The target is a PemK-like, MazF-like toxin of a type II toxin-antitoxin system from Pseudonocardiales.

Target sequence: MRRGEVWHYEPVIARAGQSTTRLIVSADSINRNEALPVVYVMHVVDSDPASLLAVRIGEQGWALATEIDRPVRKRLTEKLGEATTAEMEQVDAALRAVFDV

Starting antibody Fv, numbered sequentially along each chain: VH: DVQLQESGPSLVKPSQTLSLTCSVTGDSIRSGFWSWIRKFPGNRLEYMGFVTSDGDTTYNPSLKSRISITRDTSKNQYYLDLNSVTTEDTATYYCANGRGEYWGQGTLVTVSA VL: DIVLTQSPATLSVTPGNSVSLSCRASQSVEEELHWYQQKSHESPRLLIKYASESLSGIPSRFSGSGSGTDFTLSINSVETEDFGMYFCQQDYGLISTFGGGTKLEIK

Backbone model:
Amino acid sequence: MRRGEVWHYEPVIARAGQSTTRLIVSADSINRNEALPVVYVMHVVDSDPASLLAVRIGEQGWALATEIDRPVRKRLTEKLGEATTAEMEQVDAALRAVFDV
Amino acid sequence: DVQLQESGPSLVKPSQTLSLTCSVTGDSIRSGFWSWIRKFPGNRLEYMGFVTSDGDTTYNPSLKSRISITRDTSKNQYYLDLNSVTTEDTATYYCANGRGEYWGQGTLVTVSA
Amino acid sequence: DIVLTQSPATLSVTPGNSVSLSCRASQSVEEELHWYQQKSHESPRLLIKYASESLSGIPSRFSGSGSGTDFTLSINSVETEDFGMYFCQQDYGLISTFGGGTKLEIK
């Protein structure tokens, strides 16, 4: 698992209409730390939310900087793809805006 | 249907390397996680480690200096190597997919002089 | 290491009665706990995943509950085919661990 990868998330309770696609945004030092059972993600949705805090990730959808989560790594069950460098620059900007850093 | 099958020697001498193959049909090992688990005499199960879709591996710390899990995606097989075995490594060895939905039949490996 | 303690070690039951099997974790594993059945000379069979999620092809008499550190596998109206070993597995840590098992046997 690396920063910028898009993964399928297996939820505890399946809900109709809720996205099961996640973009990894935690630093790779966190992602590779065997002592940490979680990683940090943004939710990726199918519909354009028309928000400056949402970033288009190829054909995967829109990554939402306002929807951050820390799933258990093993619930990320299948790698679906990767965001481009340009897309991750936009993700970085969206995250800075959310956290005012 | 997904099927996994272990193959390899049933008898290994102490200090040698135990080498097993898991042959997978009905699914590609290029996606998902693929695991090795063993069951000791007395019904104790030990999770040994896994290989991911990216080829990354994670190993049980108790085995970390001795274990290697590799794969050959062209053959749809993945492998277990356990170095420097002792009689305490005598167990039934299973391969399984990462979700635990599909297991091989298991192969008993005895470590004996 | 996350230690899973299963109790009882052996459970004797008359077919038709219901039973509950316990699994306790040494630290929270959230919902990342799975239950397996293993009969003699067979491979483990996944019964319940993520503490309580039913699986296709598993009889509805099997159900799971719990979260955190305390988990229960329930078998309503035990049938003769249900006798064997039952294991819990935590999948919260990068390396899974298994409980010591509960043997379900005929009374």
């Amino acid at each position: 698992m690396r920063r910028g990868e898009v993964w399928h998330y297996e939820p505890v309770i399946a809900r109709a209409g809720q996205s099961t696609t996640r973009l990894i945004v935690s630093a790779d030092s966190i992602n590779r730390n065997e002592a940490l059972p979680v990683v940090y993600v943004m939710h990726v949705v199918d519909s354009d939310p028309a928000s400056l805090l949402a970033v288009r990730i190829g054909e995967q959808g829109w990554a939402l900087a306002t929807e951050i989560d820390r799933p258990v790594r093993k619930r990320l069950t299948e790698k679906l793809g990767e965001a481009t460098t340009a897309e991750m620059e936009q993700v970085d900007a969206a995250l800075r805006a959310v956290f005012d850093v | 249907d997904v099927q996994l099958q272990e193959s390899g020697p049933s008898l290994v001498k102490p200090s040698q390397t135990l080498s097993l193959t898991c042959s997978v049909t009905g699914d590609s090992i290029r996606s998902g996680f693929w695991s090795w688990i063993r069951k000791f005499p007395g019904n104790r199960l030990e999770y040994m480690g896994f290989v991911t879709s990216d080829g990354d591996t994670t190993y049980n710390p108790s085995l970390k200096s001795r274990i290697s899990i590799t794969r050959d995606t062209s053959k749809n097989q993945y492998y277990l190597d356990l170095n420097s075995v002792t009689t305490e490594d005598t167990a039934t060895y299973y391969c399984a997919n990462g979700r635990g939905e599909y297991w091989g039949q298991g192969t008993l490996v005895t470590v004996s002089a | 290491d996350i230690v899973l303690t299963q109790s009882p070690a052996t459970l004797s039951v008359t077919p038709g009665n219901s039973v509950s099997l316990s699994c306790r974790a040494s630290q929270s594993v959230e919902e990342e706990l799975h239950w397996y059945q293993q009969k003699s000379h067979e491979s483990p069979r996944l019964l319940i995943k993520y503490a309580s999620e039913s699986l296709s092809g598993i009889p509805s008499r099997f159900s799971g509950s719990g979260s955190g550190t305390d988990f229960t596998l329930s078998i309503n109206s035990v049938e003769t085919e249900d006798f064997g070993m039952y294991f819990c597995q935590q999948d919260y840590g990068l390396i899974s661990t298994f409980g010591g098992g509960t043997k379900l046997e005929i009374k």

The site comprises helical R73, K74 and R75, strand residues E5 and W7, and surrounding loops. Binder residues are prefixed VH or VL; unprefixed residues are the target's. Every structure and binding outcome here is computed, not measured.

## Round 1

In CDR-H1, VH F33 grazes W7 and L76. Does predicted binding go down after VH F33Y?

Result: No, it stays level, and the mutation is dropped. The tyrosine rests against K74 and hydrogen-bonds to the R73 and L76 backbone, perhaps only repaying the cost of burying its hydroxyl.

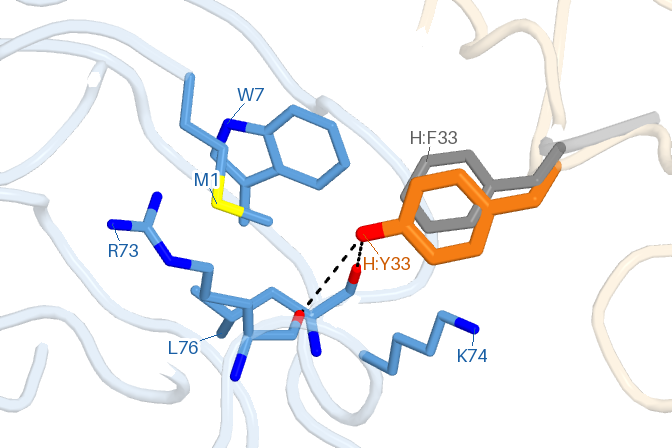
VH F33Y near W7, R73, K74 and L76, with the old side chain gray, the new orange and target residues blue. Throughout, dashed lines are the polar contacts of just the one model drawn; the discussion ignores those that don't recur across predictions.

## Round 2

VH D54 (CDR-H2) salt-bridges K79 near the like-charged E5, VL E31 (CDR-L1) touches V12, and VL D91 (CDR-L3) salt-bridges K74. Do VH D54Q, VL E31M and VL D91S together enhance binding?

Result: No, predicted binding falls sharply, and the starting design stays. The variant cannot be placed reliably. Removing salt-bridging acids is a plausible cause, but no mutation is isolated.

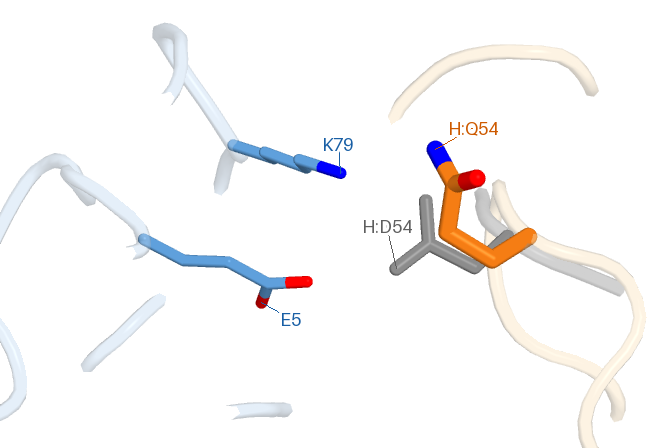
VH D54Q near E5 and K79, with the variant overlaid on the earlier pose.

## Round 3

VH S31, in CDR-H1, has no consistent target contact. Is the effect of VH S31K on affinity positive, negative or null?

Result: Null, as modelled, so serine stays. The lysine meets E78, but framework VH K64 loses its salt bridge to E34, possibly cancelling any gain.

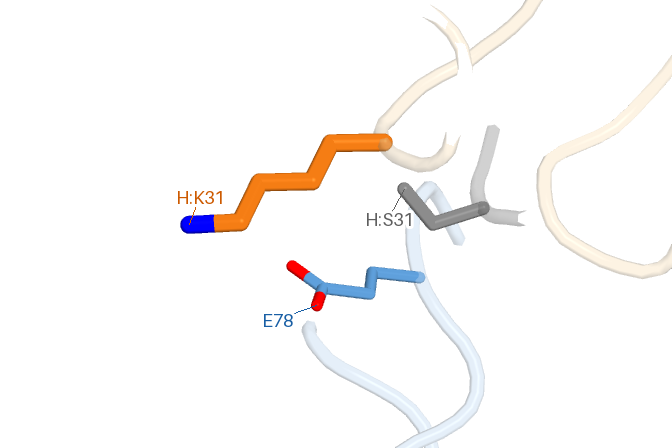
VH S31K beside E78.

## Round 4

VL L94, in CDR-L3, lies against E34 and R73 and makes a backbone hydrogen bond to K74. Would VL L94D hurt binding?

Result: No real effect is predicted, and the mutation is set aside. Aspartate keeps the backbone bond and salt-bridges R73, apparently an even trade for leucine's packing.

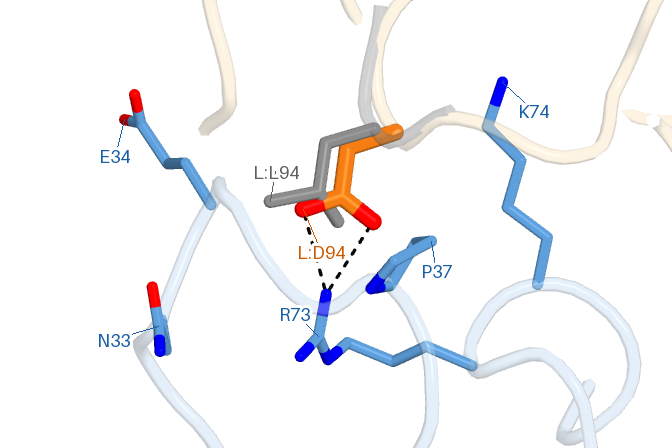
VL L94D with E34, R73 and K74.

## Round 5

VH F33 skims W7 and L76, and VH G98 (CDR-H3) lacks a steady partner. In CDR-L3, VL G93 brushes K74, while VL L94 contacts E34, R73 and K74. What is the verdict on combining VH F33Y, VH G98N, VL G93M and VL L94D?

Result: Favourable: predicted binding improves, and this becomes the working design. VL M93 settles against A35 and P37, VL D94 pairs with R73, VH Y33 hydrogen-bonds to the R73 backbone, and VH N98 grazes K74. The tyrosine and aspartate were each neutral alone, so methionine's nonpolar packing may contribute, though this round cannot apportion credit.

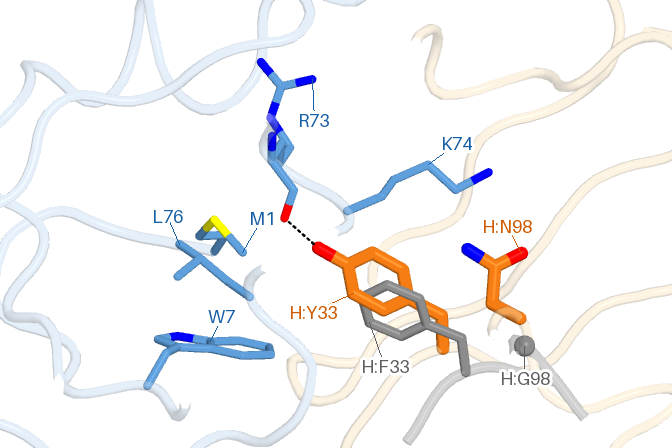
VH F33Y and VH G98N with W7, R73, K74 and L76.

## Round 6

VL E31 now makes no stable target contact. Does the VL E31N variant bind better or worse than the working design?

Result: Better, by prediction, and it is carried forward. Asparagine hydrogen-bonds to R75. That bond may help, as may removing a charge between the acidic VL E30 and VL E32.

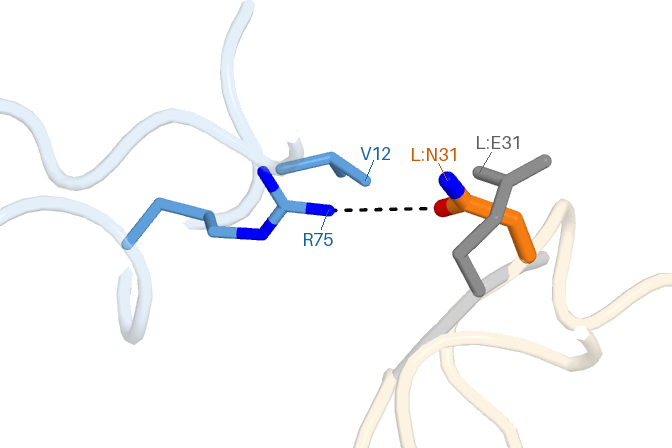
VL E31N near V12 and R75.

## Round 7

VH F50 (CDR-H2) brushes K74. In CDR-H3, VH N98 now lacks steady contact and VH R99 salt-bridges E10. Does binding go down after VH F50A, VH N98A and VH R99H?

Result: No, it is predicted to stay level, and the set is dropped. Histidine touches and hydrogen-bonds to E10, while neither alanine engages the target. VH S53 gains a hydrogen bond to the T77 backbone as VL N31 loses its bond to R75, so the changes may balance.

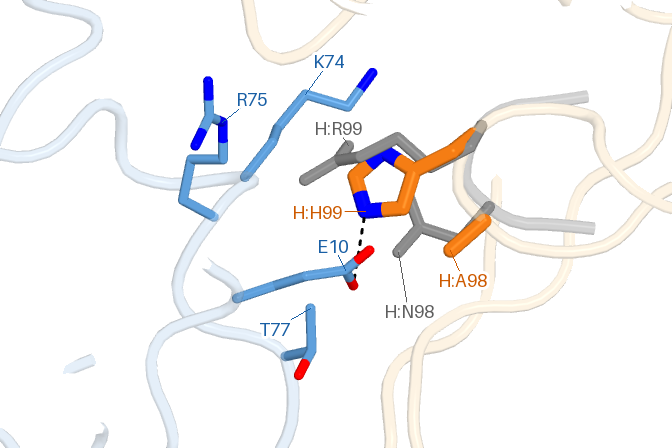
VH R99H and VH N98A with E10, K74, R75 and T77.

## Round 8

VH F50 still only skims K74. Does VH F50Y enhance binding?

Result: No, computed binding is essentially unaltered, so phenylalanine stays. Tyrosine touches K74 just as lightly, suggesting its hydroxyl finds no useful partner.

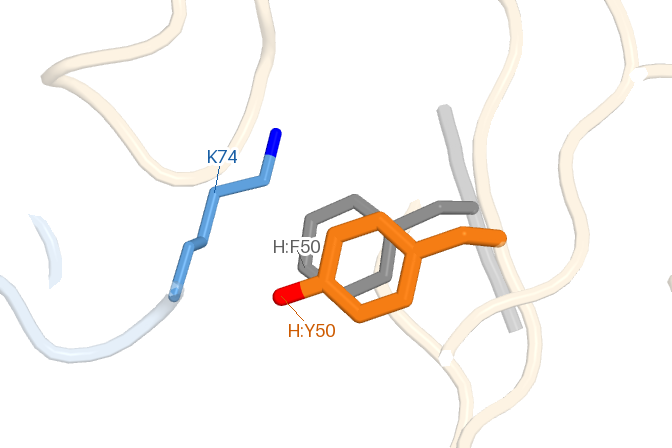
VH F50Y beside K74.

## Round 9

In CDR-L1, VL E30 salt-bridges R70 and VL N31 hydrogen-bonds to R75; VL S96 (CDR-L3) grazes K74. Is the joint effect of VL E30Q, VL N31E and VL S96I positive, negative or null?

Result: Negative for predicted affinity, and none is kept. The binder adopts a different pose, with VL E31 pairing with R15, VL I96 against V12 and VL Q30 unengaged. Losing the R70 bridge or adding bulk near K74 might drive the shift.

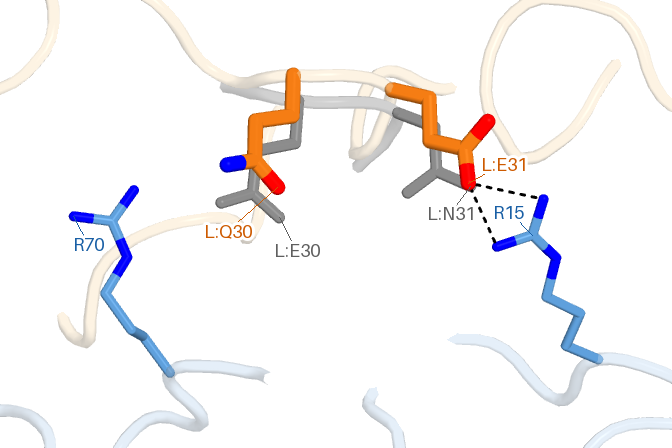
VL N31E and VL E30Q near R15 and R70, with the old binder overlaid on the new pose.

## Round 10

VL D91 presses against K74 and forms a salt bridge with it. Would VL D91L hurt binding?

Result: Yes, it is predicted to hurt greatly, so aspartate stays. Leucine only brushes V72 and K74. The lysine probably needs a countercharge here, which a hydrocarbon cannot supply.

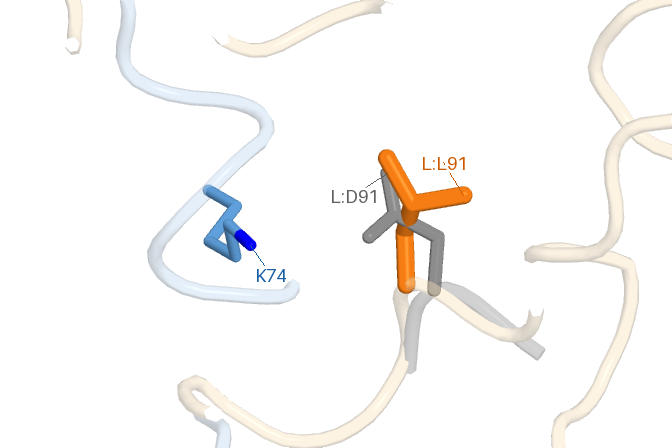
VL D91L beside K74.

## Round 11

VH S31 lightly touches T77 and E78, VH N98 has no regular partner, and VL E53 (CDR-L2) rests on V12 and I13. What is the verdict on VH S31K, VH N98P and VL E53V together?

Result: Favourable: modelled binding improves, and all three enter the working design. VH K31 lies against E78, VL V53 skims V12, and VH P98 makes no lasting contact. VH S53 gains a hydrogen bond to the T77 backbone, while VL N31 loses its bond to R75. The contacts do not clearly explain the gain, since the lysine alone was neutral earlier; proline might stiffen CDR-H3.

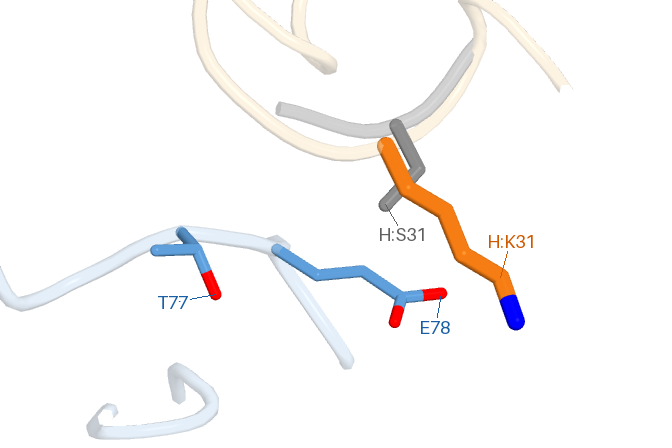
VH S31K with T77 and E78.

## Round 12

VL Y50 (CDR-L2) hydrogen-bonds to E10 and contacts V12 and R75. VL D91 pairs with K74, and VL M93 covers A35 and P37. With VL Y50E, VL D91V and VL M93E, is binding better or worse?

Result: Far worse, as predicted by the modelling, and the set is discarded. VL E50 salt-bridges R75 but loses the E10 bond, VL V91 merely grazes V72, and VL E93 skims P37 and K74. Given round 10, the missing K74 bridge probably contributes.

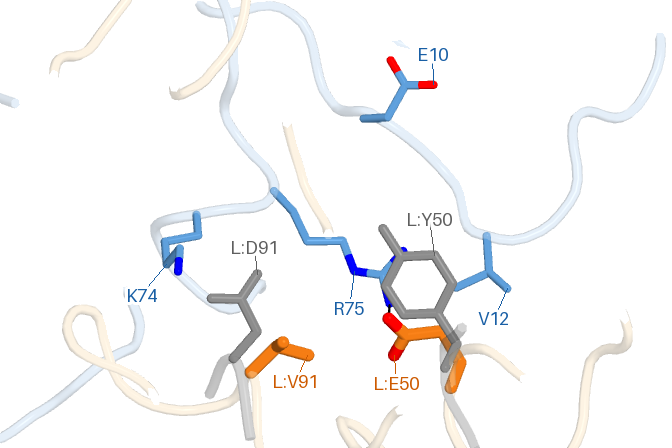
VL Y50E and VL D91V with E10, V12, K74 and R75.

## Round 13

VL M93 sits against A35 and P37. Does binding go down after VL M93G?

Result: Yes, predicted binding drops, so methionine stays. Glycine makes only glancing contact with P37 and K74. This isolated reversal suggests that covering the nonpolar patch matters.

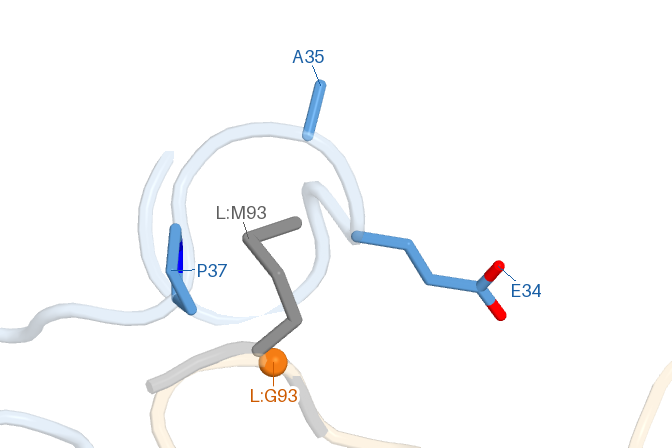
VL M93G near E34, A35 and P37.

## Round 14

VL Y92, in CDR-L3, lies across P37 and V72. Does VL Y92S enhance binding?

Result: No, it greatly reduces computed binding, and tyrosine is retained. Serine scarcely reaches either residue. VL N31 regains its R75 bond, but VL M93 leaves A35 and VH S53 loses its T77 bond, suggesting the ring also steadies the wider interface.

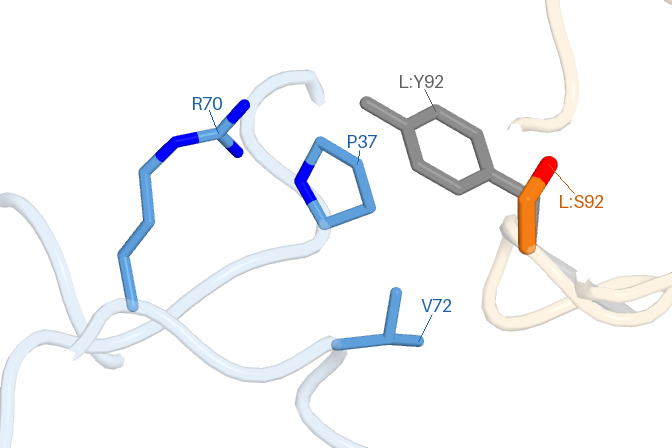
VL Y92S with P37, R70 and V72.

## Round 15

In CDR-H2, VH S53 bonds to the T77 backbone, and VH D54 contacts W7 and K79 near E5. VL Y92 covers P37 and V72, while VL D94 engages R73 and K74. Is the combined effect of VH S53M, VH D54Y, VL Y92H and VL D94E positive, negative or null?

Result: Strongly negative for predicted affinity, so the working design stands. No reliable pose emerges, leaving no contacts to explain the loss.

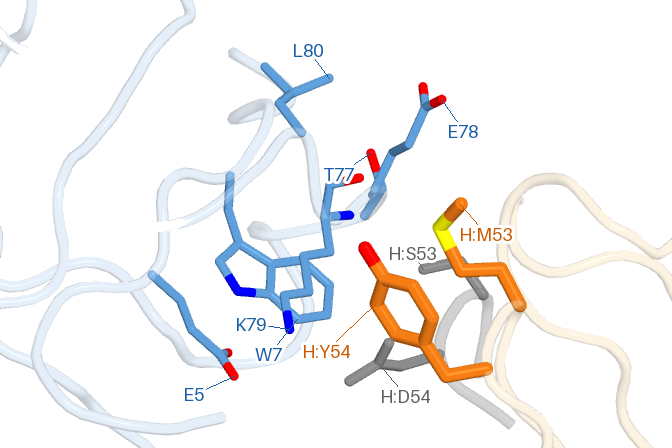
VH D54Y and VH S53M near E5, W7, T77 and K79, with the variant overlaid on the earlier pose.

## What the target wants

The best design comes from round 11 and is predicted to bind far better than the start. It carries S31K, F33Y and G98P in VH, and E31N, E53V, G93M and L94D in VL.

Final sequence: VH: DVQLQESGPSLVKPSQTLSLTCSVTGDSIRKGYWSWIRKFPGNRLEYMGFVTSDGDTTYNPSLKSRISITRDTSKNQYYLDLNSVTTEDTATYYCANPRGEYWGQGTLVTVSA VL: DIVLTQSPATLSVTPGNSVSLSCRASQSVENELHWYQQKSHESPRLLIKYASVSLSGIPSRFSGSGSGTDFTLSINSVETEDFGMYFCQQDYMDISTFGGGTKLEIK

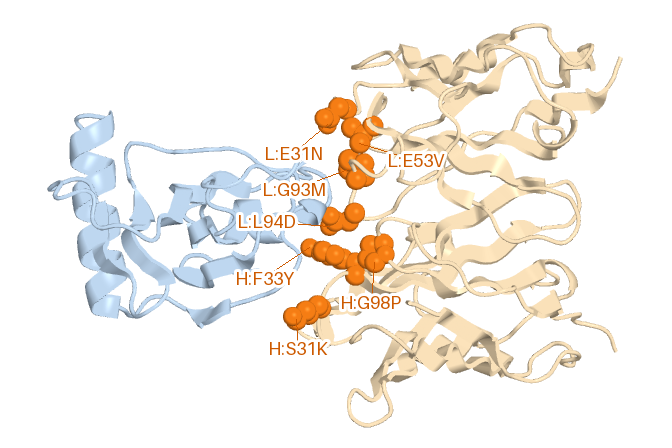
The final complex, with the target pale blue, the binder pale orange and side chains that differ from the start as orange spheres.

The predictions most clearly favor a CDR-L3 that combines charge with packing: aspartate at VL 91 for K74, a large aromatic such as tyrosine at VL 92 over P37 and V72, and a nonpolar side chain such as methionine at VL 93 over A35 and P37.

Around this core, the acids VL E30, VL E32 and VL D94 meet R70, R75 and R73 respectively, VH R99 and VL Y50 hold E10, and the hydroxyls of VH Y33 and VH S53 bond to target backbone. None of these is individually shown to be essential. Neutral asparagine is favored over glutamate at VL 31, while VH 50 appears tolerant.

The predictions disfavor removing the charge at VL 91 or shrinking VL 92 or VL 93. They also caution against counting on an extra hydrogen bond or salt bridge, which can leave modelled binding unchanged.